# Refining a minibinder against an IstB domain protein

The target was an IstB domain ATP-binding protein from Actinomycetes, possibly a single domain of it.

Target sequence: MTTPIHTALGDWPTRAASNTTPTTNGPTLAELQADADRREMDAIRARQAANRAIVYTRRRPTRYANATYNQLTPAQNPDGKITRWWDHGPRALVLAGPARTGKTTAAYAIANDVHNRDTWVTVWTAADLSAALKPDSTEPFAYDYATTCPLLVLDDLGRERVTDWWLEQLQRIVDARCAHQRRLIVTTNSGPNADAAYDELATRYGHPVVERLIDDGGVLVLDGPAVRRVVNQW

Starting minibinder, 74 residues: NYKIGHEIYQEVLKEEKIGPASDAANEAGQLLDSGEYDLSDPEDRERFREELRQLARDNKRVYEEDGRYDELFR

Computed backbone of the complex, before any changes:
Amino acid sequence: MTTPIHTALGDWPTRAASNTTPTTNGPTLAELQADADRREMDAIRARQAANRAIVYTRRRPTRYANATYNQLTPAQNPDGKITRWWDHGPRALVLAGPARTGKTTAAYAIANDVHNRDTWVTVWTAADLSAALKPDSTEPFAYDYATTCPLLVLDDLGRERVTDWWLEQLQRIVDARCAHQRRLIVTTNSGPNADAAYDELATRYGHPVVERLIDDGGVLVLDGPAVRRVVNQW
Amino acid sequence: NYKIGHEIYQEVLKEEKIGPASDAANEAGQLLDSGEYDLSDPEDRERFREELRQLARDNKRVYEEDGRYDELFR
């Protein structure tokens, strides 16, 4: 077991506590117990943080490992809304707009920031999550990760094949996250404006899903310049 | 092996009266990824279960100290 420290460091006898009278600057028994408790709690927190990092970095695309708010142009972070979303924004955020407008960079800038705040973040493309949720998948925890993590990033929604099974799972995930006030970022190429993105997503996934993403959340349409380097500039 | 582990995880959540919002799913998944358990073996199933119980108790302590105890029940 990832054991906490026992009652005392290496079976420290309680009878020795009478030797901890405050005539010296040595710690009392109560102080020793408090220090041991603090060390045990810190070890638990460190283990949890390490587990969160493994899950997050395993699924985070390496190209976004260093995504930060400073990489965004003003058009890609209108009025600082990307930077302020976690602390001041609505429960959910839809980042909509054409390819190469910085949507994914913005999503991972938030995700990296939130992860660095000792918070469990899970990332999936819509296609990868759809595959992971199939009945015979080897990832039975995928649903639990998608529904329970404090922040889910669902990247590239709208490009995947929509089966009845995937639609059902997506509806369940979005409903669960809404019911429990859990944060969600979605990126989508839907557009070119908020109304068009709403209509396209509602046609594809149904109004209840989109209501939980946009009406009970928010949408930003990004129209900035492409951030991806052109491949043939070597 | 992951299916059996997931079932045990769900039983532990119910037993410990916590919701799924804690780190429990992440912790269970990572414990299975460690390769330390052969869940076809009943002894390993009990070792895994007891480890999850301890992790749940650890979560309760940390969340309570950090003022997040209510999050455990979501």

On one side of the site, a helical stretch of the target presented hydrophobic M41, I44 and V55 among the polar and charged E40, R45, R47, Q48, N51, R52 and R58. On the other lay the aromatic W120, F141 and Y145, along with P140, D144 and T148. The binder's first helix met target P140 and F141, its second spanned both sides, and its third rested on target M41 and I44.

All structures and binding outcomes here were predicted by computer, not measured in the laboratory. A script chose the changes, each round starting from the best design so far. Changed residues always belong to the binder.

## Round 1

The opening changes were G29→A in helix 2, and E65→F and D66→N in helix 3. G29 had grazed target F141 and Y145. Both acids had formed salt bridges with target R45, and E65 had also touched target M41.

The modelled interface deteriorated, so the starting design stayed. A29 and F65 lay against target F141 and M41 respectively, while N66 hydrogen-bonded to target R45. The salt bridges were gone, but the setback could not be assigned to any single change.

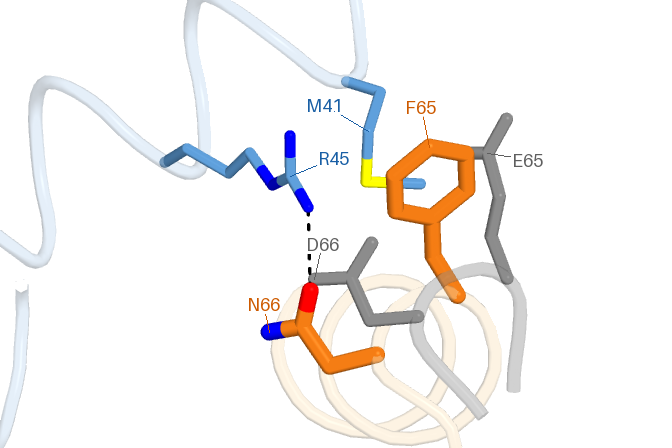
E65→F and D66→N beside target M41 and R45, with old side chains in gray, new ones in orange and target residues in blue. Dashes in these pictures mark polar contacts in a single prediction; some don't hold up in repeat predictions, and the text doesn't count them.

## Round 2

D33→R, in helix 2, reversed a charge that had paired with target R58. N59→T, in helix 3, replaced a hydrogen-bond partner of target Q48.

By the model, this design was more likely to bind, and both changes were carried forward. T59 kept the hydrogen bond, and R33 formed a salt bridge with target E139 despite sitting near the positive target R58. Binder E27 also gained contacts with target Q48 and N51, so some of the benefit may have been indirect.

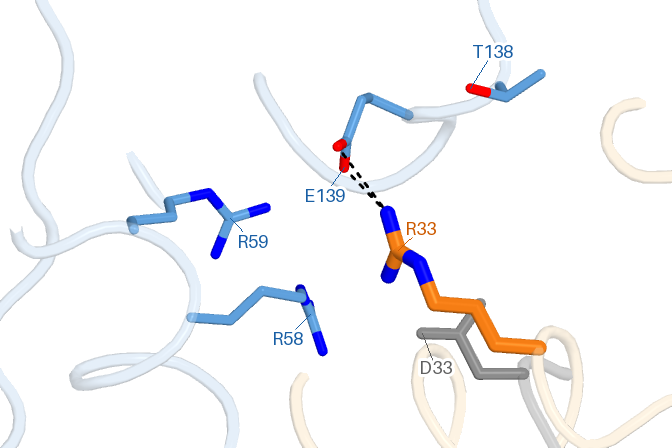
D33→R with target R58, R59, T138 and E139.

## Round 3

N26→E and E27→D altered neighbors in helix 2. N26 had rested on target W120, while E27 had engaged target R47, Q48 and N51.

The predicted effect was negative, and neither was kept. E26 hydrogen-bonded to target W120 and touched target R52. D27 hydrogen-bonded to target N51 but lacked glutamate's salt bridge with target R47. Either that loss or the longer side chain at 26 could have been responsible.

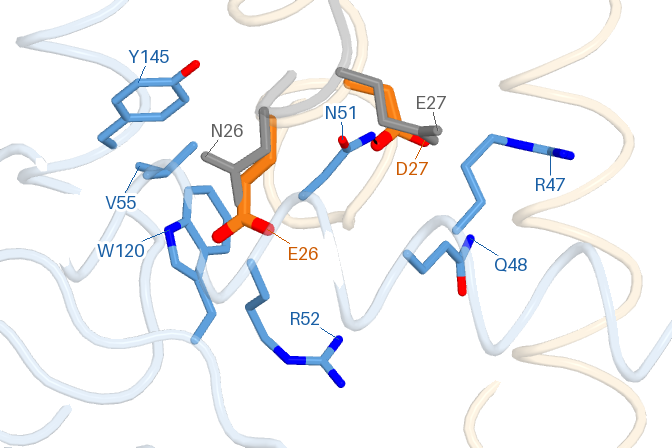
N26→E and E27→D among target R47, Q48, N51, R52 and W120.

## Round 4

S22→P and G29→E changed helix 2 residues that had only brushed the target, S22 at W120 and G29 at F141 and Y145.

The result was expected to be a stronger binder and became the best design so far. P22 nestled against target W120, T148 and C149. E29 lay on target F141 and hydrogen-bonded to target Y145, though near the negative target E139. Proline's compact ring and glutamate's reach may each have filled unused space.

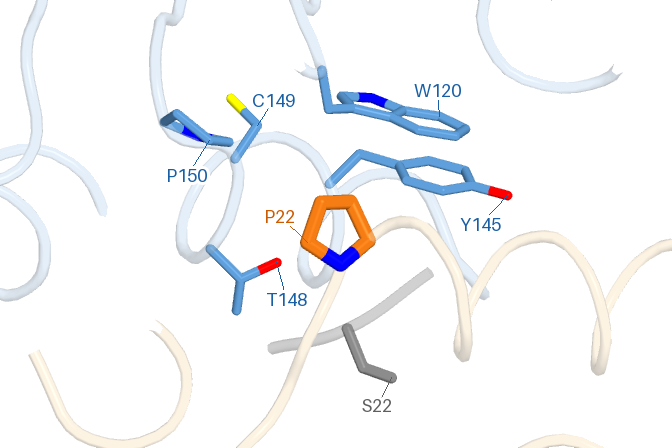
S22→P with target W120, Y145, T148, C149 and P150.

## Round 5

E29→Q neutralized the helix 2 residue touching target F141 and Y145. D66→E lengthened the helix 3 acid paired with target R45.

The pair was computed to be unfavorable and was dropped. Both residues kept those contacts, but E66 approached the like-charged target D118, and binder E27 and R33 lost hydrogen bonds to the target. Repulsion or those indirect losses may explain the result.

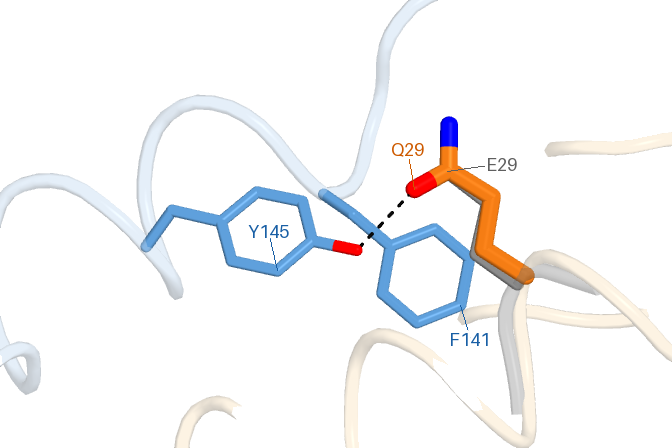
E29→Q beside target F141 and Y145.

## Round 6

This round combined A25→V and N26→G in helix 2 with R74→P at the C-terminus. A25 had touched target F141 and Y145. N26 had touched target W120 and hydrogen-bonded to target Y145, and R74 had made a backbone hydrogen bond to target R182.

The modelled interface improved, and all three were adopted. V25 extended its packing to target D144, G26 made almost no contact, and P74 rested on target T148. Nearby, binder P20 and D23 gained hydrogen bonds to target T148 and W120 respectively. Removing the side chain at 26 may have let the helix settle, although no change was tested alone.

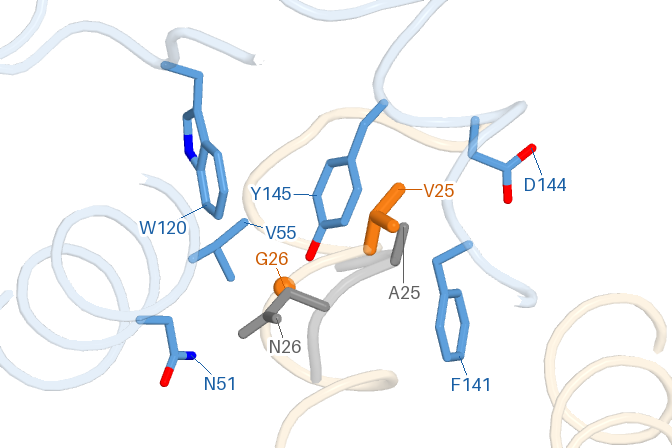
A25→V and N26→G among target N51, W120, F141, D144 and Y145.

## Round 7

E27→R in helix 2 and R61→V in helix 3 replaced the salt-bridge partners of target R47 and E40 respectively. E27 had also hydrogen-bonded to target Q48.

The model rated this design less likely to bind, and it was set aside. R27 put a positive charge beside target R47, while V61 touched only target M41. Spoiled charge pairing was the probable cause.

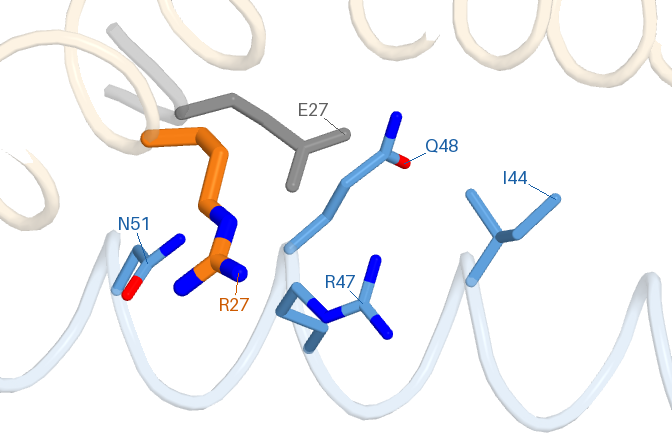
E27→R with target I44, R47, Q48 and N51.

## Round 8

V25→A and E27→D shortened side chains in helix 2. V25 had lain against target F141, D144 and Y145, and E27 against target R47 and Q48.

Predicted binding was about the same, so the best design so far stood. A25 retained only target Y145, while D27 kept the salt bridge with target R47 and hydrogen-bonded to target Q48 and N51. In this setting, the shorter acid apparently reached far enough.

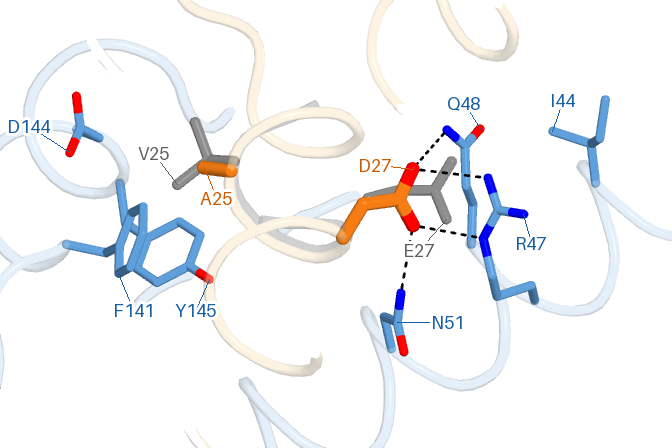
E27→D and V25→A with target R47, Q48, N51, F141, D144 and Y145.

## Round 9

E27→D, facing target R47 and Q48, was joined by V62→L and E65→A in helix 3. V62 had sat among target M41, I44 and R45, and E65 had touched target M41.

The computed effect was neutral, and nothing was carried forward. D27 kept its salt bridge, L62 had valine's partners, and A65 lost steady contact. This suggested that position 65 contributed little.

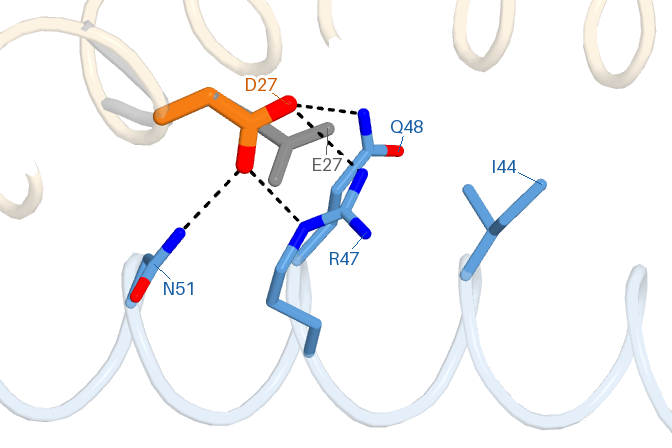
E27→D beside target I44, R47, Q48 and N51.

## Round 10

The changes were Y2→V in helix 1, A21→D in the following loop and E65→L in helix 3. Y2 had covered target T138 and P140, A21 had skimmed target T148, and E65 had met target M41.

Expected binding hardly moved, and the changes were left behind. V2 still touched target P140, while D21 and L65 matched their predecessors' contacts. These positions appeared tolerant.

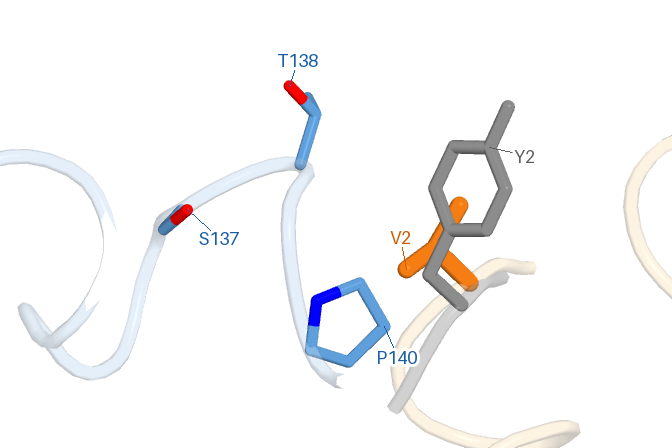
Y2→V with target S137, T138 and P140.

## Round 11

V25→W enlarged the helix 2 residue facing target F141, D144 and Y145. D58→V replaced a helix 3 acid that had touched target I44 and paired with target R47.

This design was expected to be a far weaker binder and was discarded. W25 found no stable contact, suggesting that its large ring did not fit where valine had. V58 stayed on target I44 but could not form the salt bridge, which may have added to the cost.

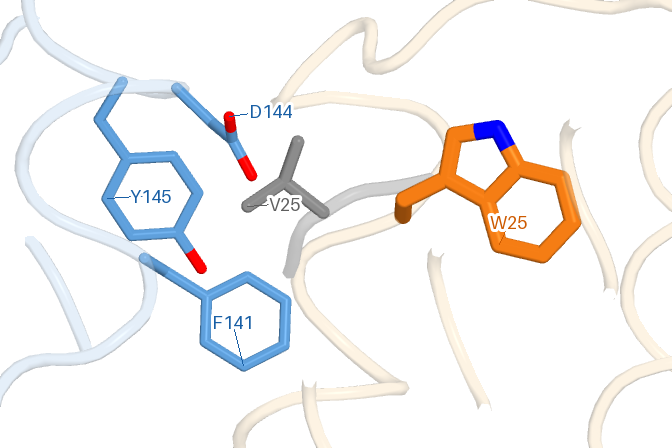
V25→W with target F141, D144 and Y145.

## Round 12

P22→A removed the helix 2 ring lying on target W120, T148 and C149. D58→P replaced the helix 3 partner of target I44 and R47.

The modelled interface deteriorated, and neither change survived. A22 no longer reached target T148, and P58 touched target I44 without the salt bridge. Proline lacks a backbone amide hydrogen, so it may also have disturbed helix 3.

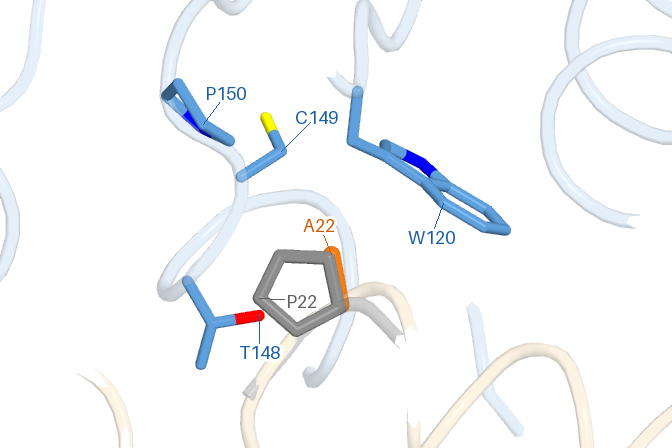
P22→A beside target W120, T148, C149 and P150.

## Round 13

R33→H changed the helix 2 residue bonded to target E139 and the backbone of target T138. R61→K changed the helix 3 partner of target E40 and M41.

The model found binding about equally likely, so both arginines stayed. K61 preserved the salt bridge and packing, whereas H33 merely grazed target R58. The bonds made by binder R33 therefore seemed dispensable here.

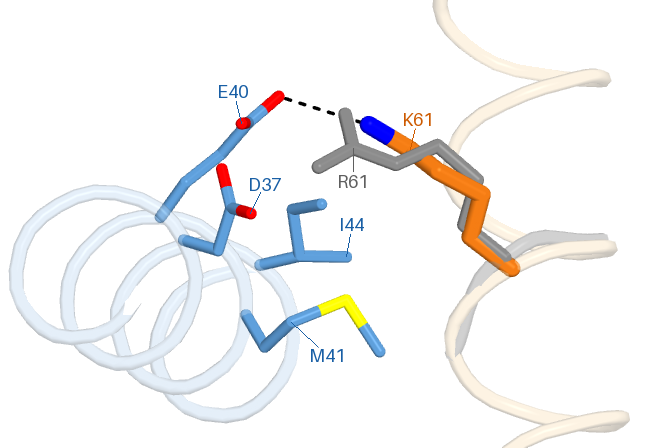
R61→K with target D37, E40, M41 and I44.

## Round 14

P22→K and V25→A were tried together in helix 2. P22 had contacted target W120, T148 and C149, and V25 target F141, D144 and Y145.

The predicted effect was negative, and both were dropped. K22 kept proline's partners, A25 lost target D144, and binder P20 lost its hydrogen bond to target T148. Since V25→A had been tolerated in round 8, lysine was the likelier cause, perhaps because it lacked proline's rigidity.

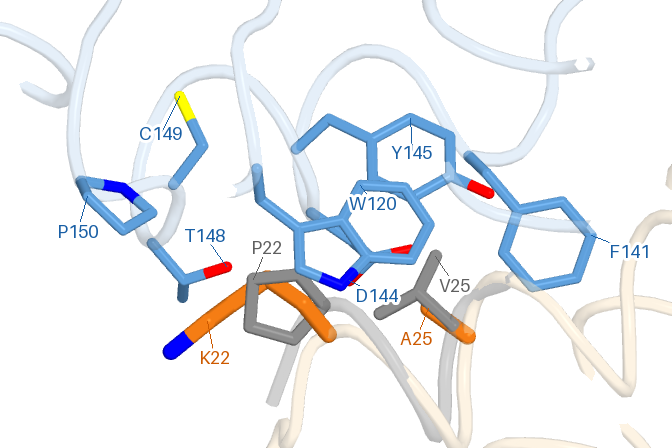
P22→K and V25→A among target W120, F141, D144, Y145, T148 and C149.

## Round 15

E27→D in helix 2 and R61→K in helix 3 altered the salt-bridge partners of target R47 and E40.

The modelled interface held level, leaving the best design so far in place. Both bridges persisted. Set beside round 7, this suggested that charge mattered more than exact shape at these positions.

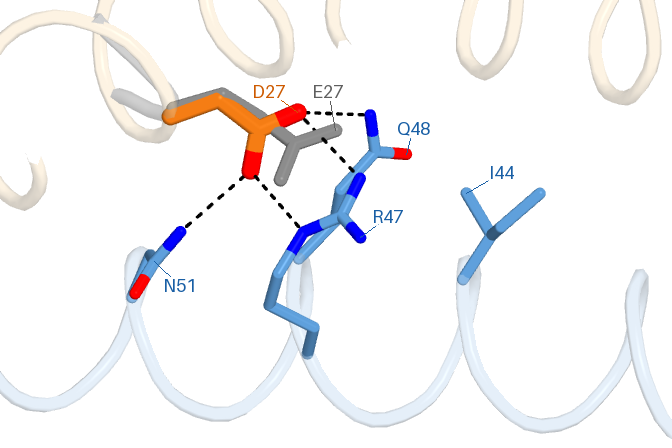
E27→D with target I44, R47, Q48 and N51.

## Round 16

Y2→D replaced the helix 1 ring lying on target T138 and P140. E27→D again shortened the partner of target R47 and Q48.

There was no appreciable change in predicted binding, and neither was adopted. D2 still touched target P140 and D27 kept its salt bridge, further hinting that position 2 needed no aromatic ring.

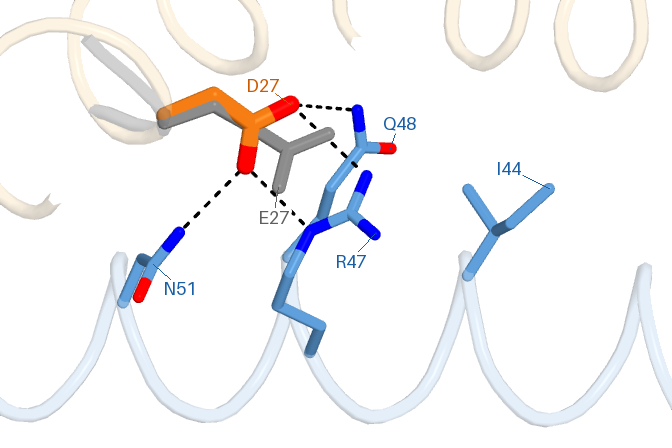
E27→D near target I44, R47, Q48 and N51.

## Round 17

Y2→F and Y9→R in helix 1 accompanied G26→P in helix 2. Y2 had touched target T138 and P140, Y9 had rested on target F141, and G26 had scarcely met target N51, W120 and Y145.

The combination was computed to be highly unfavorable and was rejected. F2 kept its contacts, and R9 added a salt bridge with target D144. P26 pressed against target N51, R52, V55, W120 and Y145, while binder H6, P20 and P22 each lost a contact. Proline may have crowded the site or distorted helix 2, though a cost from R9 could not be excluded.

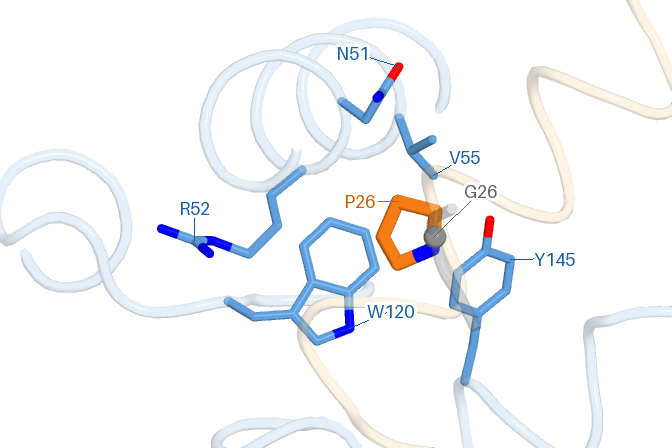
G26→P among target N51, R52, V55, W120 and Y145.

## Round 18

D58→E, E65→Q and D66→G all lay in helix 3. D58 and D66 had formed salt bridges with target R47 and R45 respectively, and E65 had touched target M41.

The design was expected to bind about as well as before and was not retained. E58 kept its bridge, G66 lost contact, and Q65 hydrogen-bonded to target R45. A salt bridge to that arginine thus seemed optional, so its loss alone may not explain round 1.

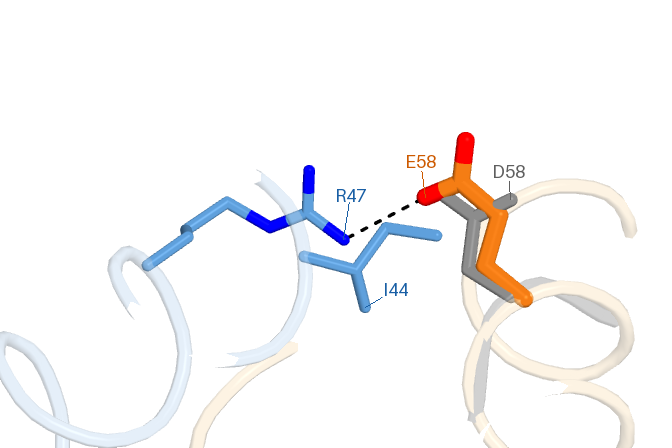
D58→E beside target I44 and R47.

## The final design

The best design overall came from round 6 and carried S22→P, A25→V, N26→G, G29→E, D33→R, N59→T and R74→P. By the model, it was far more likely to bind than the starting design, and its interface was predicted with confidence.

Final sequence: NYKIGHEIYQEVLKEEKIGPAPDAVGEAEQLLRSGEYDLSDPEDRERFREELRQLARDTKRVYEEDGRYDELFP

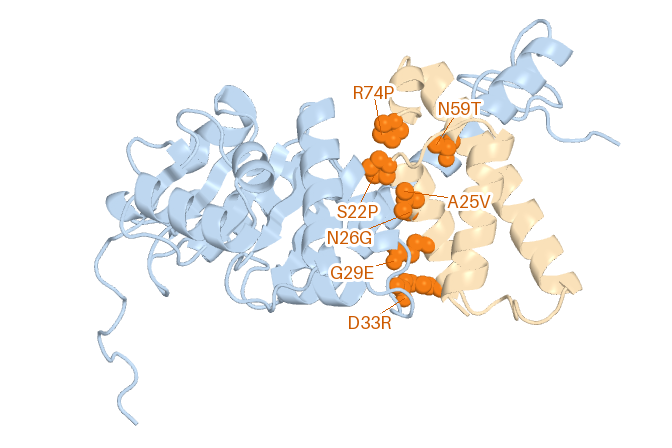
The final complex, with the target in pale blue, the binder in pale orange and side chains that differ from the start as orange spheres.

## What this target wants from a binder

The predictions favor a helix 2 that fits closely against target W120, F141 and Y145. On the binder, that means proline at 22, a small hydrophobic residue at 25, glycine at 26 and a glutamate at 29 that reaches target Y145. These preferences are inferred from changes made in groups. Binder H6, Y9, A28 and L32 complete the packing around target F141.

Along the target's charged helical stretch, the predictions favor complementary charges: acids at binder 27 and 58 for target R47, and arginine or lysine at binder 61 for target E40. Valine or leucine at binder 62 suits target M41 and I44, and binder T59 supplies a hydrogen bond to target Q48. Binder positions 2, 21, 33 and 65 appear more permissive.

The predictions argue against a bulky residue at binder 25, larger side chains at 26, proline at 26 or 58, replacing the proline at 22, and removing or reversing the charges that face target R47 and E40.